# Shaping a nanobody against the phosphocarrier protein HPr

A leucine near the end of the target's last helix sits in the middle of this site, with side chains from all three of the nanobody's binding loops gathered around it. The target is the phosphocarrier protein HPr from Spirochaetota, and the binder is a 113-residue nanobody (VHH).

Target sequence: MKIELTVINKSGLHAKPASLIVETASRFKNTKINIIKNSSTINAKSILGILSLEANQGTSLVFEANGREENEALQALKNLFDLHFGELPGGKP

Starting nanobody: QVQLQESGGGLVQAGGSLRLSCAASGNISSTAARGWYRQAPGKEREFVAAIYLYDLTDYADSVKGRFTISRDNAKNTVYLQMNSLKPEDTAVYYCASMNLRYWGQGTQVTVSS

Co-folded model of the target and the binder:
């Protein structure tokens, strides 16, 4: 299964967002989870893989999950993107 | 259509505790990610805490160890337990959800020395 998620936060997928993605993805031991950017595919359970994407603000990523838990994994990853990793577009509520 | 309603703010002395609530209603899942943000006078709004699916949590460094985010899915409500409060925690606290599209009205927390 696949979903598309866009990096909205200004800092991109630096150490903190990458760590949250790895922690989320690693819960699903019976499911392979990959991130596809253009023609590059990396393991979503690898912190170094995620950082190597150099995914900046505005980047669209395809998350691919294959396995017993593929629906739950993609739901959890979508959920994780929903608050822009704690970054705000500009100082007003 | 989603409504977020904060409550539980008030005046408290340094070292004290408060518990904030964010009740959600409308077309929003009880498991949707929720965040707490705050804005002090003259400062930019900043991240405080978030709760995600499977109870994954994240905290700003300035509140880690003092604040705890939790939720009650049956009530579609998220809580922020604030312990060991300091004057620098004084701010309007907002909850937000759904790609930061929906925000509550805010609740004032004032910590006196």
């Amino acid at each position: 299964m696949k979903i598309e998620l866009t990096v909205i936060n200004k800092s991109g997928l630096h150490a903190k967002p990458a760590s949250l993605i790895v922690e989320t993805a690693s819960r699903f031991k019976n499911t392979k989870i990959n991130i596809i950017k253009n023609s590059s595919t990396i393991n979503a359970k690898s912190i170094l893989g995620i950082l190597s994407l150099e995914a900046n603000q505005g980047t669209s990523l395809v998350f691919e999950a294959n396995g017993r838990e593929e629906n739950e994994a993609l739901q959890a990853l979508k959920n994780l993107f929903d608050l822009h990793f704690g970054e705000l577009p500009g100082g007003k509520p | 259509q989603v409504q977020l309603q904060e409550s539980g703010g008030g005046l408290v002395q340094a070292g004290g505790s408060l518990r904030l609530s964010c009740a959600a209603s409308g077309n929003i899942s009880s498991t949707a990610a929720r965040g707490w943000y705050r804005q002090a006078p003259g400062k930019e709004r900043e991240f405080v805490a978030a709760i995600y699916l499977y109870d994954l949590t994240d905290y700003a460094d300035s509140v880690k160890g003092r604040f705890t985010i939790s939720r009650d899915n049956a009530k579609n409500t998220v809580y922020l337990q604030m312990n060991s409060l300091k004057p620098e925690d004084t701010a309007v606290y907002y909850c937000a959800s759904m790609n930061l599209r929906y925000w509550g009205q805010g609740t004032q927390v004032t910590v006196s020395s």

That leucine is target L83. The binder's CDR1 and CDR2 lie against the surrounding helices, while CDR3 and part of the framework meet the last helix's end and the loop beyond it. Numbering runs sequentially along each chain, with no antibody scheme applied.

Every structure and binding outcome here is a computational estimate, and none has been measured. Each step makes substitutions in the baseline, meaning the best design so far.

## 1. S97->L

Binder S97, in CDR3, only grazes target D82 and L83. The computed result for S97->L is much weaker binding. No reliable pose emerges, so there are no new contacts to inspect. A plausible reading is that serine occupies a space too tight for leucine.

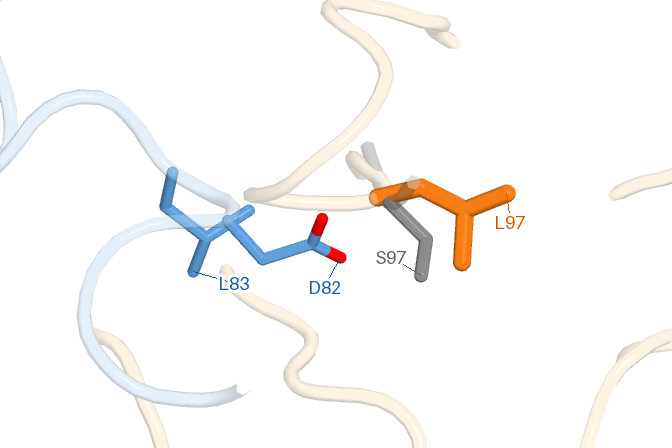
S97->L overlaid on the baseline pose near target D82 and L83, with the old side chain gray, the new one orange and target residues blue. These views use one predicted model apiece and draw its polar contacts as dashes; the text counts only contacts that most of the models share.

## 2. Y54->F and L100->Y

Binder Y54 in CDR2 rests against target R27, F28 and A76, and binder L100 in CDR3 against target L83 and H84. Predicted affinity for the pair is severely compromised, and the complex cannot be modelled with confidence. One substitution removes a hydroxyl and the other adds a hydroxyl-bearing ring, so either could be responsible.

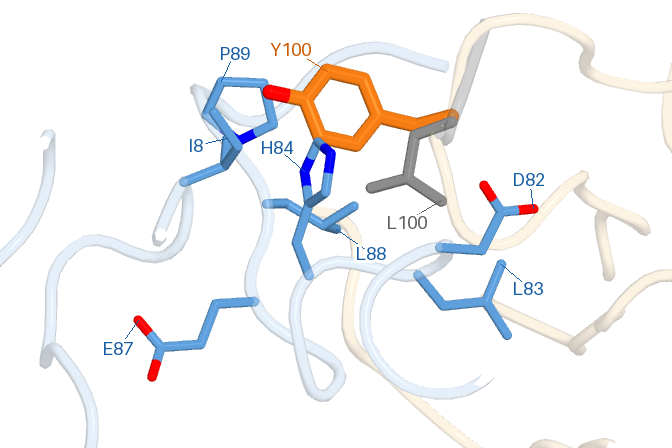
L100->Y overlaid on the baseline pose, with target residues including L83, H84 and L88.

## 3. L53->F

Binder L53 in CDR2 lies across target Q75, A76 and N79, and its backbone hydrogen-bonds to N79. The L53->F form is predicted to grip the target less tightly.

Phenylalanine keeps those contacts, but binder Y54 loses target A76 and binder D58 loses target L20, despite some gains elsewhere. The larger ring may nudge the rest of CDR2 out of place.

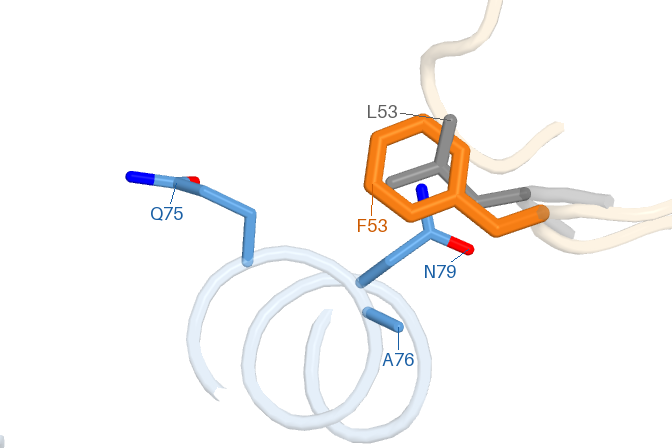
L53->F beside target Q75, A76 and N79.

## 4. M98->N

Binder M98 in CDR3 hydrogen-bonds to target D82 through its backbone. For the M98->N variant, predicted affinity improves, and it becomes the baseline.

Asparagine only brushes D82, so the contacts do not explain the gain. It may suit the shape of the loop better, since it tolerates backbone angles that most residues avoid.

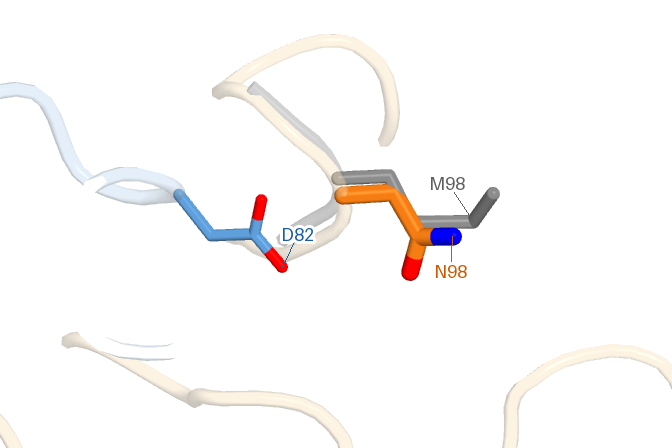
M98->N beside target D82.

## 5. T31->V

Binder T31 in CDR1 makes a backbone hydrogen bond to target N79. Computationally, the binder carrying T31->V compares unfavorably with the baseline.

That bond survives, but the one from binder Y37 to the backbone of target L83 disappears. Valine is nearly the same shape as threonine, so the hydroxyl may matter, though the contacts do not show how.

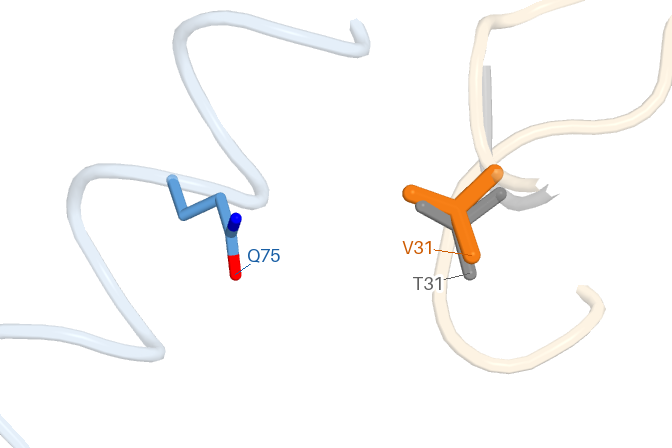
T31->V near target Q75.

## 6. D58->G

Binder D58 in CDR2 touches target K16 and L20 and forms a salt bridge with K16. With D58->G, predicted affinity falls below the baseline.

Glycine makes no lasting contact. Elsewhere the interface rearranges, with binder Y52 gaining a hydrogen bond to the backbone of target G86 and binder Y37 losing its bond to target L83. The missing charge pair is the likeliest cost.

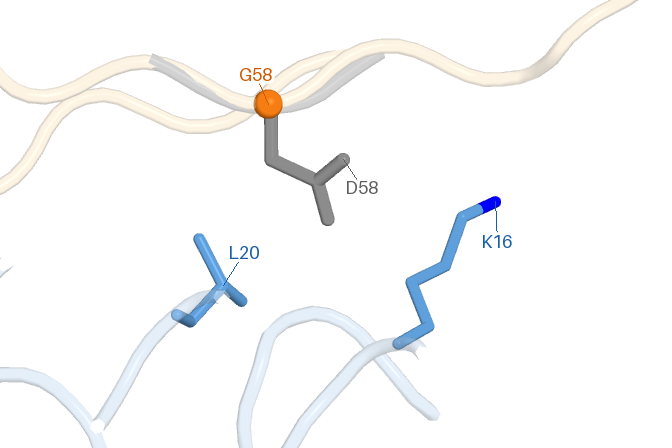
D58->G beside target K16 and L20.

## 7. L53->G and L56->S

These CDR2 leucines cover neighboring patches: binder L53 meets target Q75, A76 and N79, and binder L56 meets target L20 and E23. Binding is computed to be far weaker, with no dependable pose. Stripping both side chains probably removes too much nonpolar surface, though their shares cannot be separated.

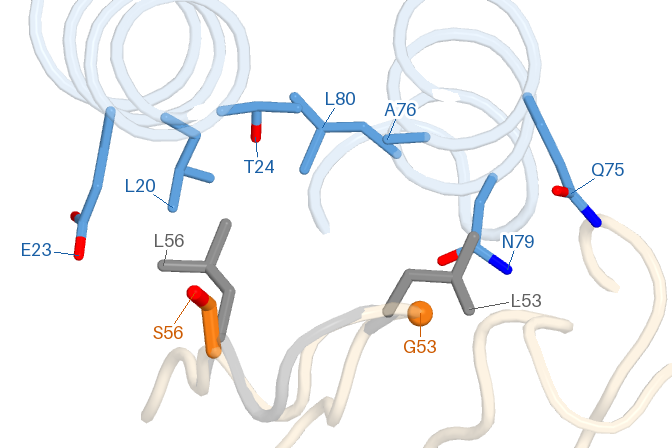
L53->G and L56->S overlaid on the baseline pose, with target residues including L20, E23, A76 and N79.

## 8. D58->Q

Binder D58, the salt-bridge partner of target K16, now becomes a longer, neutral residue. Predicted affinity is compromised.

Glutamine still touches target L20 and adds a hydrogen bond to the backbone of target F85, but it lets go of K16. Together with the glycine result, this suggests that the negative charge is what counts here.

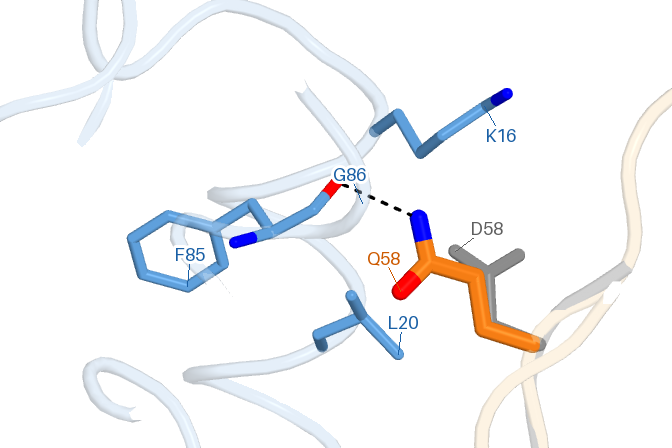
D58->Q among target K16, L20, F85 and G86.

## 9. G35->L and S97->L

Binder G35 in CDR1 and S97 in CDR3 each sit just within reach of target L83. This form is predicted to grip far less tightly, and no trustworthy pose is found. Crowding around L83 is a reasonable guess, but S97->L does this on its own, so we learn little about position 35.

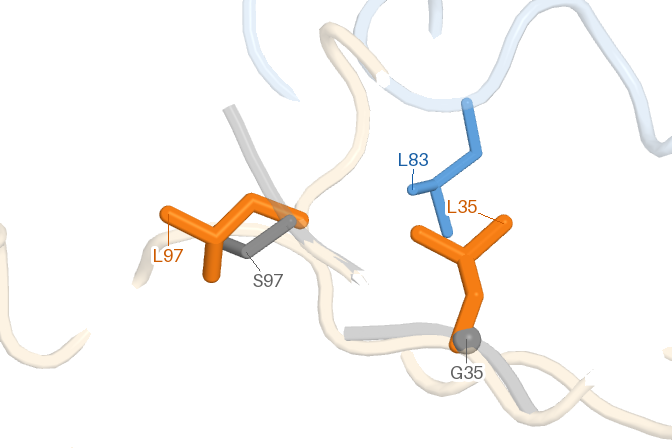
G35->L and S97->L overlaid on the baseline pose beside target L83.

## 10. L56->H

Binder L56 leans on target L20 and E23. For L56->H, predicted affinity declines.

Histidine keeps L20 and hydrogen-bonds to target E23 and T24, while binder D58 stops packing against target K16. Polar groups must shed water to pair up, so the new bonds may not repay the loss of a nonpolar side chain.

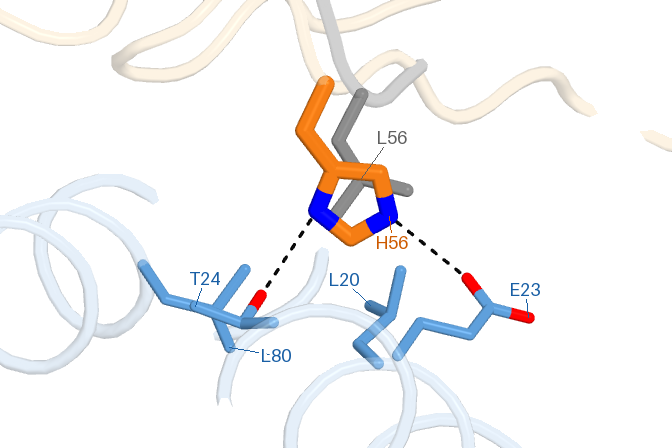
L56->H among target L20, E23, T24 and L80.

## 11. L53->A

Binder L53, which spans target Q75, A76 and N79, is trimmed to a methyl group. In the model, this binder compares unfavorably with the baseline.

Alanine retains A76 and the backbone bond to N79, but no longer packs against Q75 or N79. With phenylalanine also scoring below it, leucine looks like the best-fitting size tried.

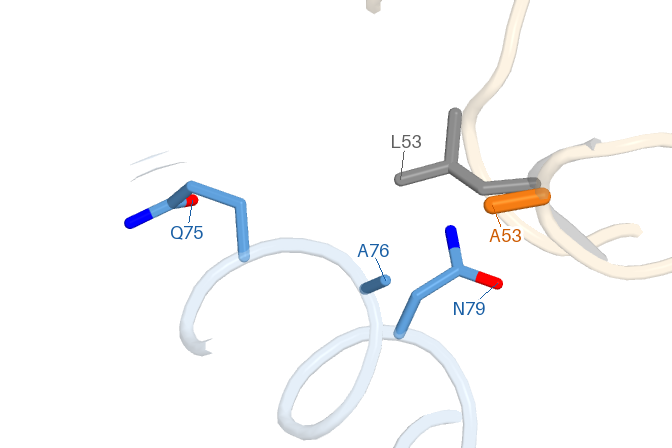
L53->A beside target Q75, A76 and N79.

## 12. Y54->G

The ring of binder Y54 sits against target R27, F28 and A76. With Y54->G, predicted affinity is lower than the baseline's.

The backbones of binder G54 and L53 now hydrogen-bond to R27, but the ring's packing is gone, and the new bonds apparently cannot replace it. A pose survives without this side chain, hinting that L100->Y contributed to the result in step 2.

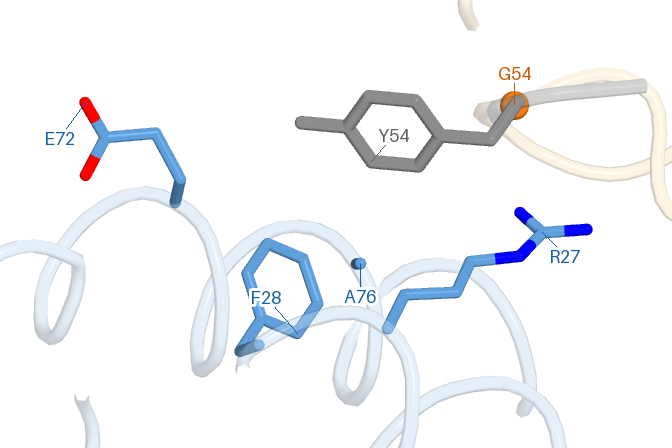
Y54->G among target R27, F28, E72 and A76.

## 13. N98->V

Binder N98 makes only a glancing contact with target D82. The calculation for N98->V gives much weaker binding.

Valine lands against target L20, on another helix, while binder Y37 and N99 lose their hydrogen bonds to target L83 and H84. A beta-branched residue may restrict the CDR3 backbone and change how the binder sits, which would fit asparagine's advantage over methionine.

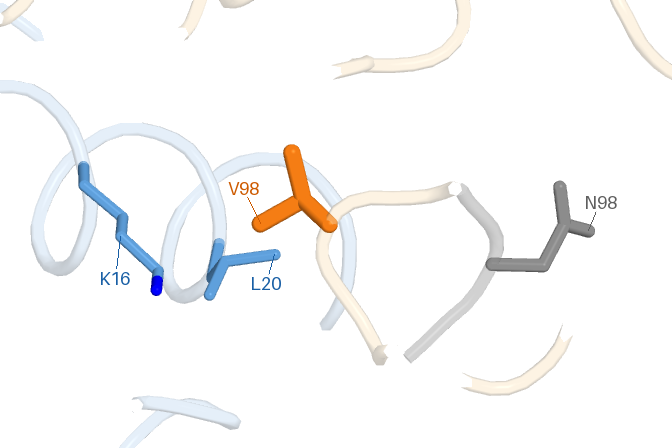
N98->V near target K16 and L20, with the baseline binder overlaid on the new pose.

## 14. N99->S and L100->F

In the baseline, both of these CDR3 residues make backbone hydrogen bonds to target D82. Binder N99 also hydrogen-bonds to target H84, and binder L100 lies against target L83 and H84. Predicted affinity improves, and both substitutions join N98 in the new baseline.

Serine keeps the asparagine's bonds, adds one to the backbone of D82 and nestles against H84. Phenylalanine drops the D82 bond but extends its reach to target E87, L88 and P89. Binder Y37 switches its hydrogen bond from target L83 to G86, and binder Y52 picks up target L20. Broader coverage of the target's loop is an appealing explanation, although neither substitution is tested alone.

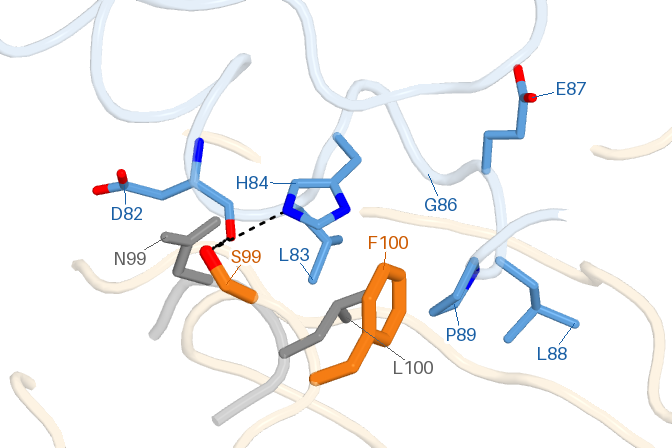
N99->S and L100->F with target residues including D82, L83, H84, L88 and P89.

## 15. S97->D

Binder S97 lies at the edge of contact with target L83. The S97->D form is predicted to hold the target far less tightly.

The pose shifts, and aspartate finds no stable partner. Binder Y54 loses target R27, binder L56 loses target L20, and binder S99 loses its backbone-to-backbone bond with target D82. Leucine and aspartate both fare badly, suggesting that this spot needs something small, and a charge near L83 and the acidic D82 may add to the cost.

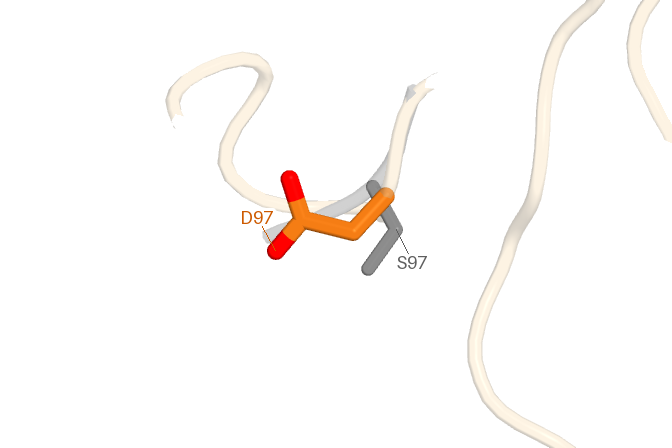
S97->D with the baseline binder overlaid on the new pose and no target residue near enough to draw.

## 16. S99->R and F100->Y

Binder S99 hydrogen-bonds to target D82 and H84, while binder F100 covers target L83, H84, E87, L88 and P89. For this pair, predicted affinity declines sharply.

The new contacts look attractive: arginine forms a salt bridge with D82, and tyrosine hydrogen-bonds to the backbones of L83 and E87. However, the bond to H84 goes, along with the ring's packing against L83 and the contact between binder Y52 and target L20. Tyrosine at 100 also appears in step 2, so its hydroxyl is a suspect, but it is never isolated.

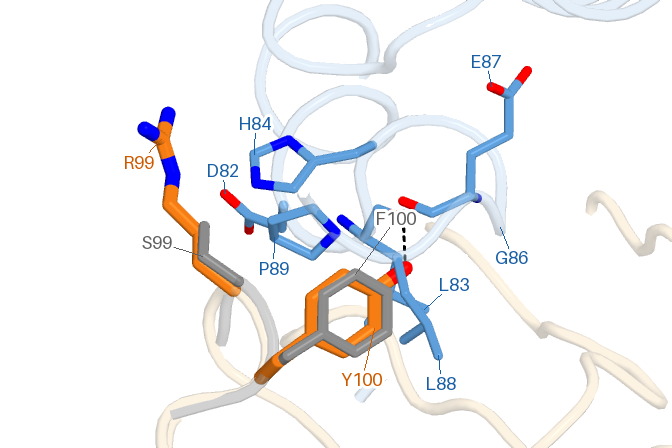
S99->R and F100->Y with target residues including D82, L83, H84 and E87.

## 17. Y52->L and Y54->M

Binder Y52 sits among target L20, L80, L83 and F85 and hydrogen-bonds to the backbone of target G86. Binder Y54 covers target R27, F28 and A76. Computationally, the pair compares very poorly with the baseline, and no convincing pose remains.

Aliphatic side chains may not fill the space these rings occupy. Removing the Y54 side chain alone is milder, which points toward Y52, though that comparison comes from an earlier baseline.

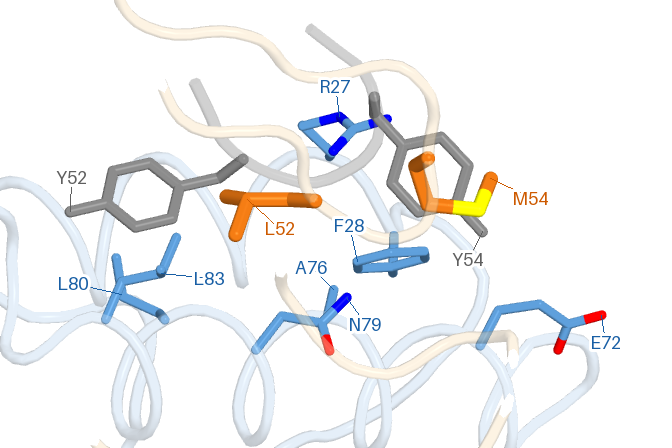
Y52->L and Y54->M overlaid on the baseline pose, with target residues including R27, F28, L80 and L83.

## 18. S99->G

Binder S99 engages target D82 and H84 through its side chain and backbone. With S99->G, predicted affinity is about level with the baseline, so serine stays.

Only the backbone-to-backbone bond with D82 remains. The serine side chain therefore seems dispensable, which indirectly supports F100 as the main source of the gain in step 14.

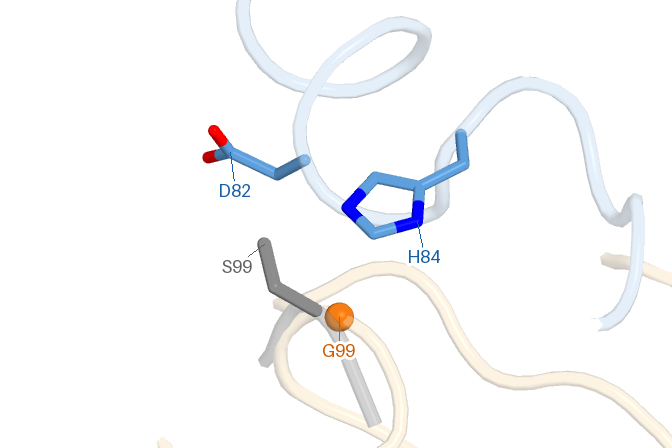
S99->G beside target D82 and H84.

## The resulting design

The best design is the one from step 14, carrying M98->N, N99->S and L100->F. It is predicted to bind far better than the starting nanobody, and its interface is modelled with confidence.

Final nanobody: QVQLQESGGGLVQAGGSLRLSCAASGNISSTAARGWYRQAPGKEREFVAAIYLYDLTDYADSVKGRFTISRDNAKNTVYLQMNSLKPEDTAVYYCASNSFRYWGQGTQVTVSS

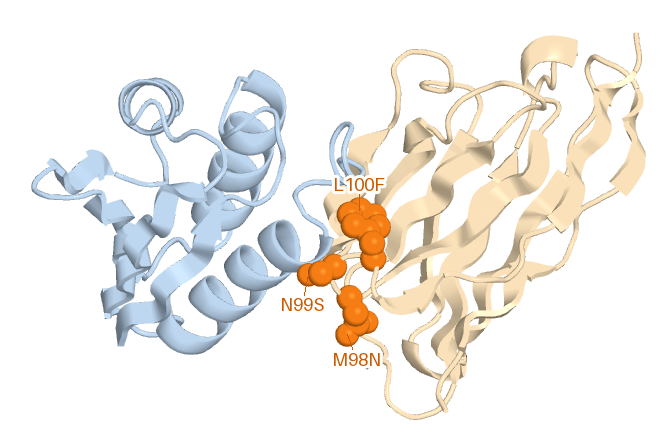
The final complex, with the target pale blue, the binder pale orange and the side chains that differ from the start as orange spheres.

## What this target wants

The predictions favor a binder that covers the nonpolar patch around target L20, L80 and L83. In CDR2, that means tyrosines at 52 and 54, leucines at 53 and 56, and aspartate at 58 to pair with target K16. In CDR1, threonine is preferred to valine at 31.

In CDR3, they favor a small, neutral residue at 97, asparagine at 98, serine or glycine at 99 with its backbone bonded to target D82, and phenylalanine at 100 reaching toward target L88 and P89. Framework Y37, R45, F47 and W103 also contact that target loop, but are never varied.

The predictions argue against bulk or negative charge at 97, valine at 98, arginine at 99 combined with tyrosine at 100, and shrinking the CDR2 side chains. They also warn against trading a well-fitted side chain for extra hydrogen bonds, an exchange that repeatedly lowers computed affinity here.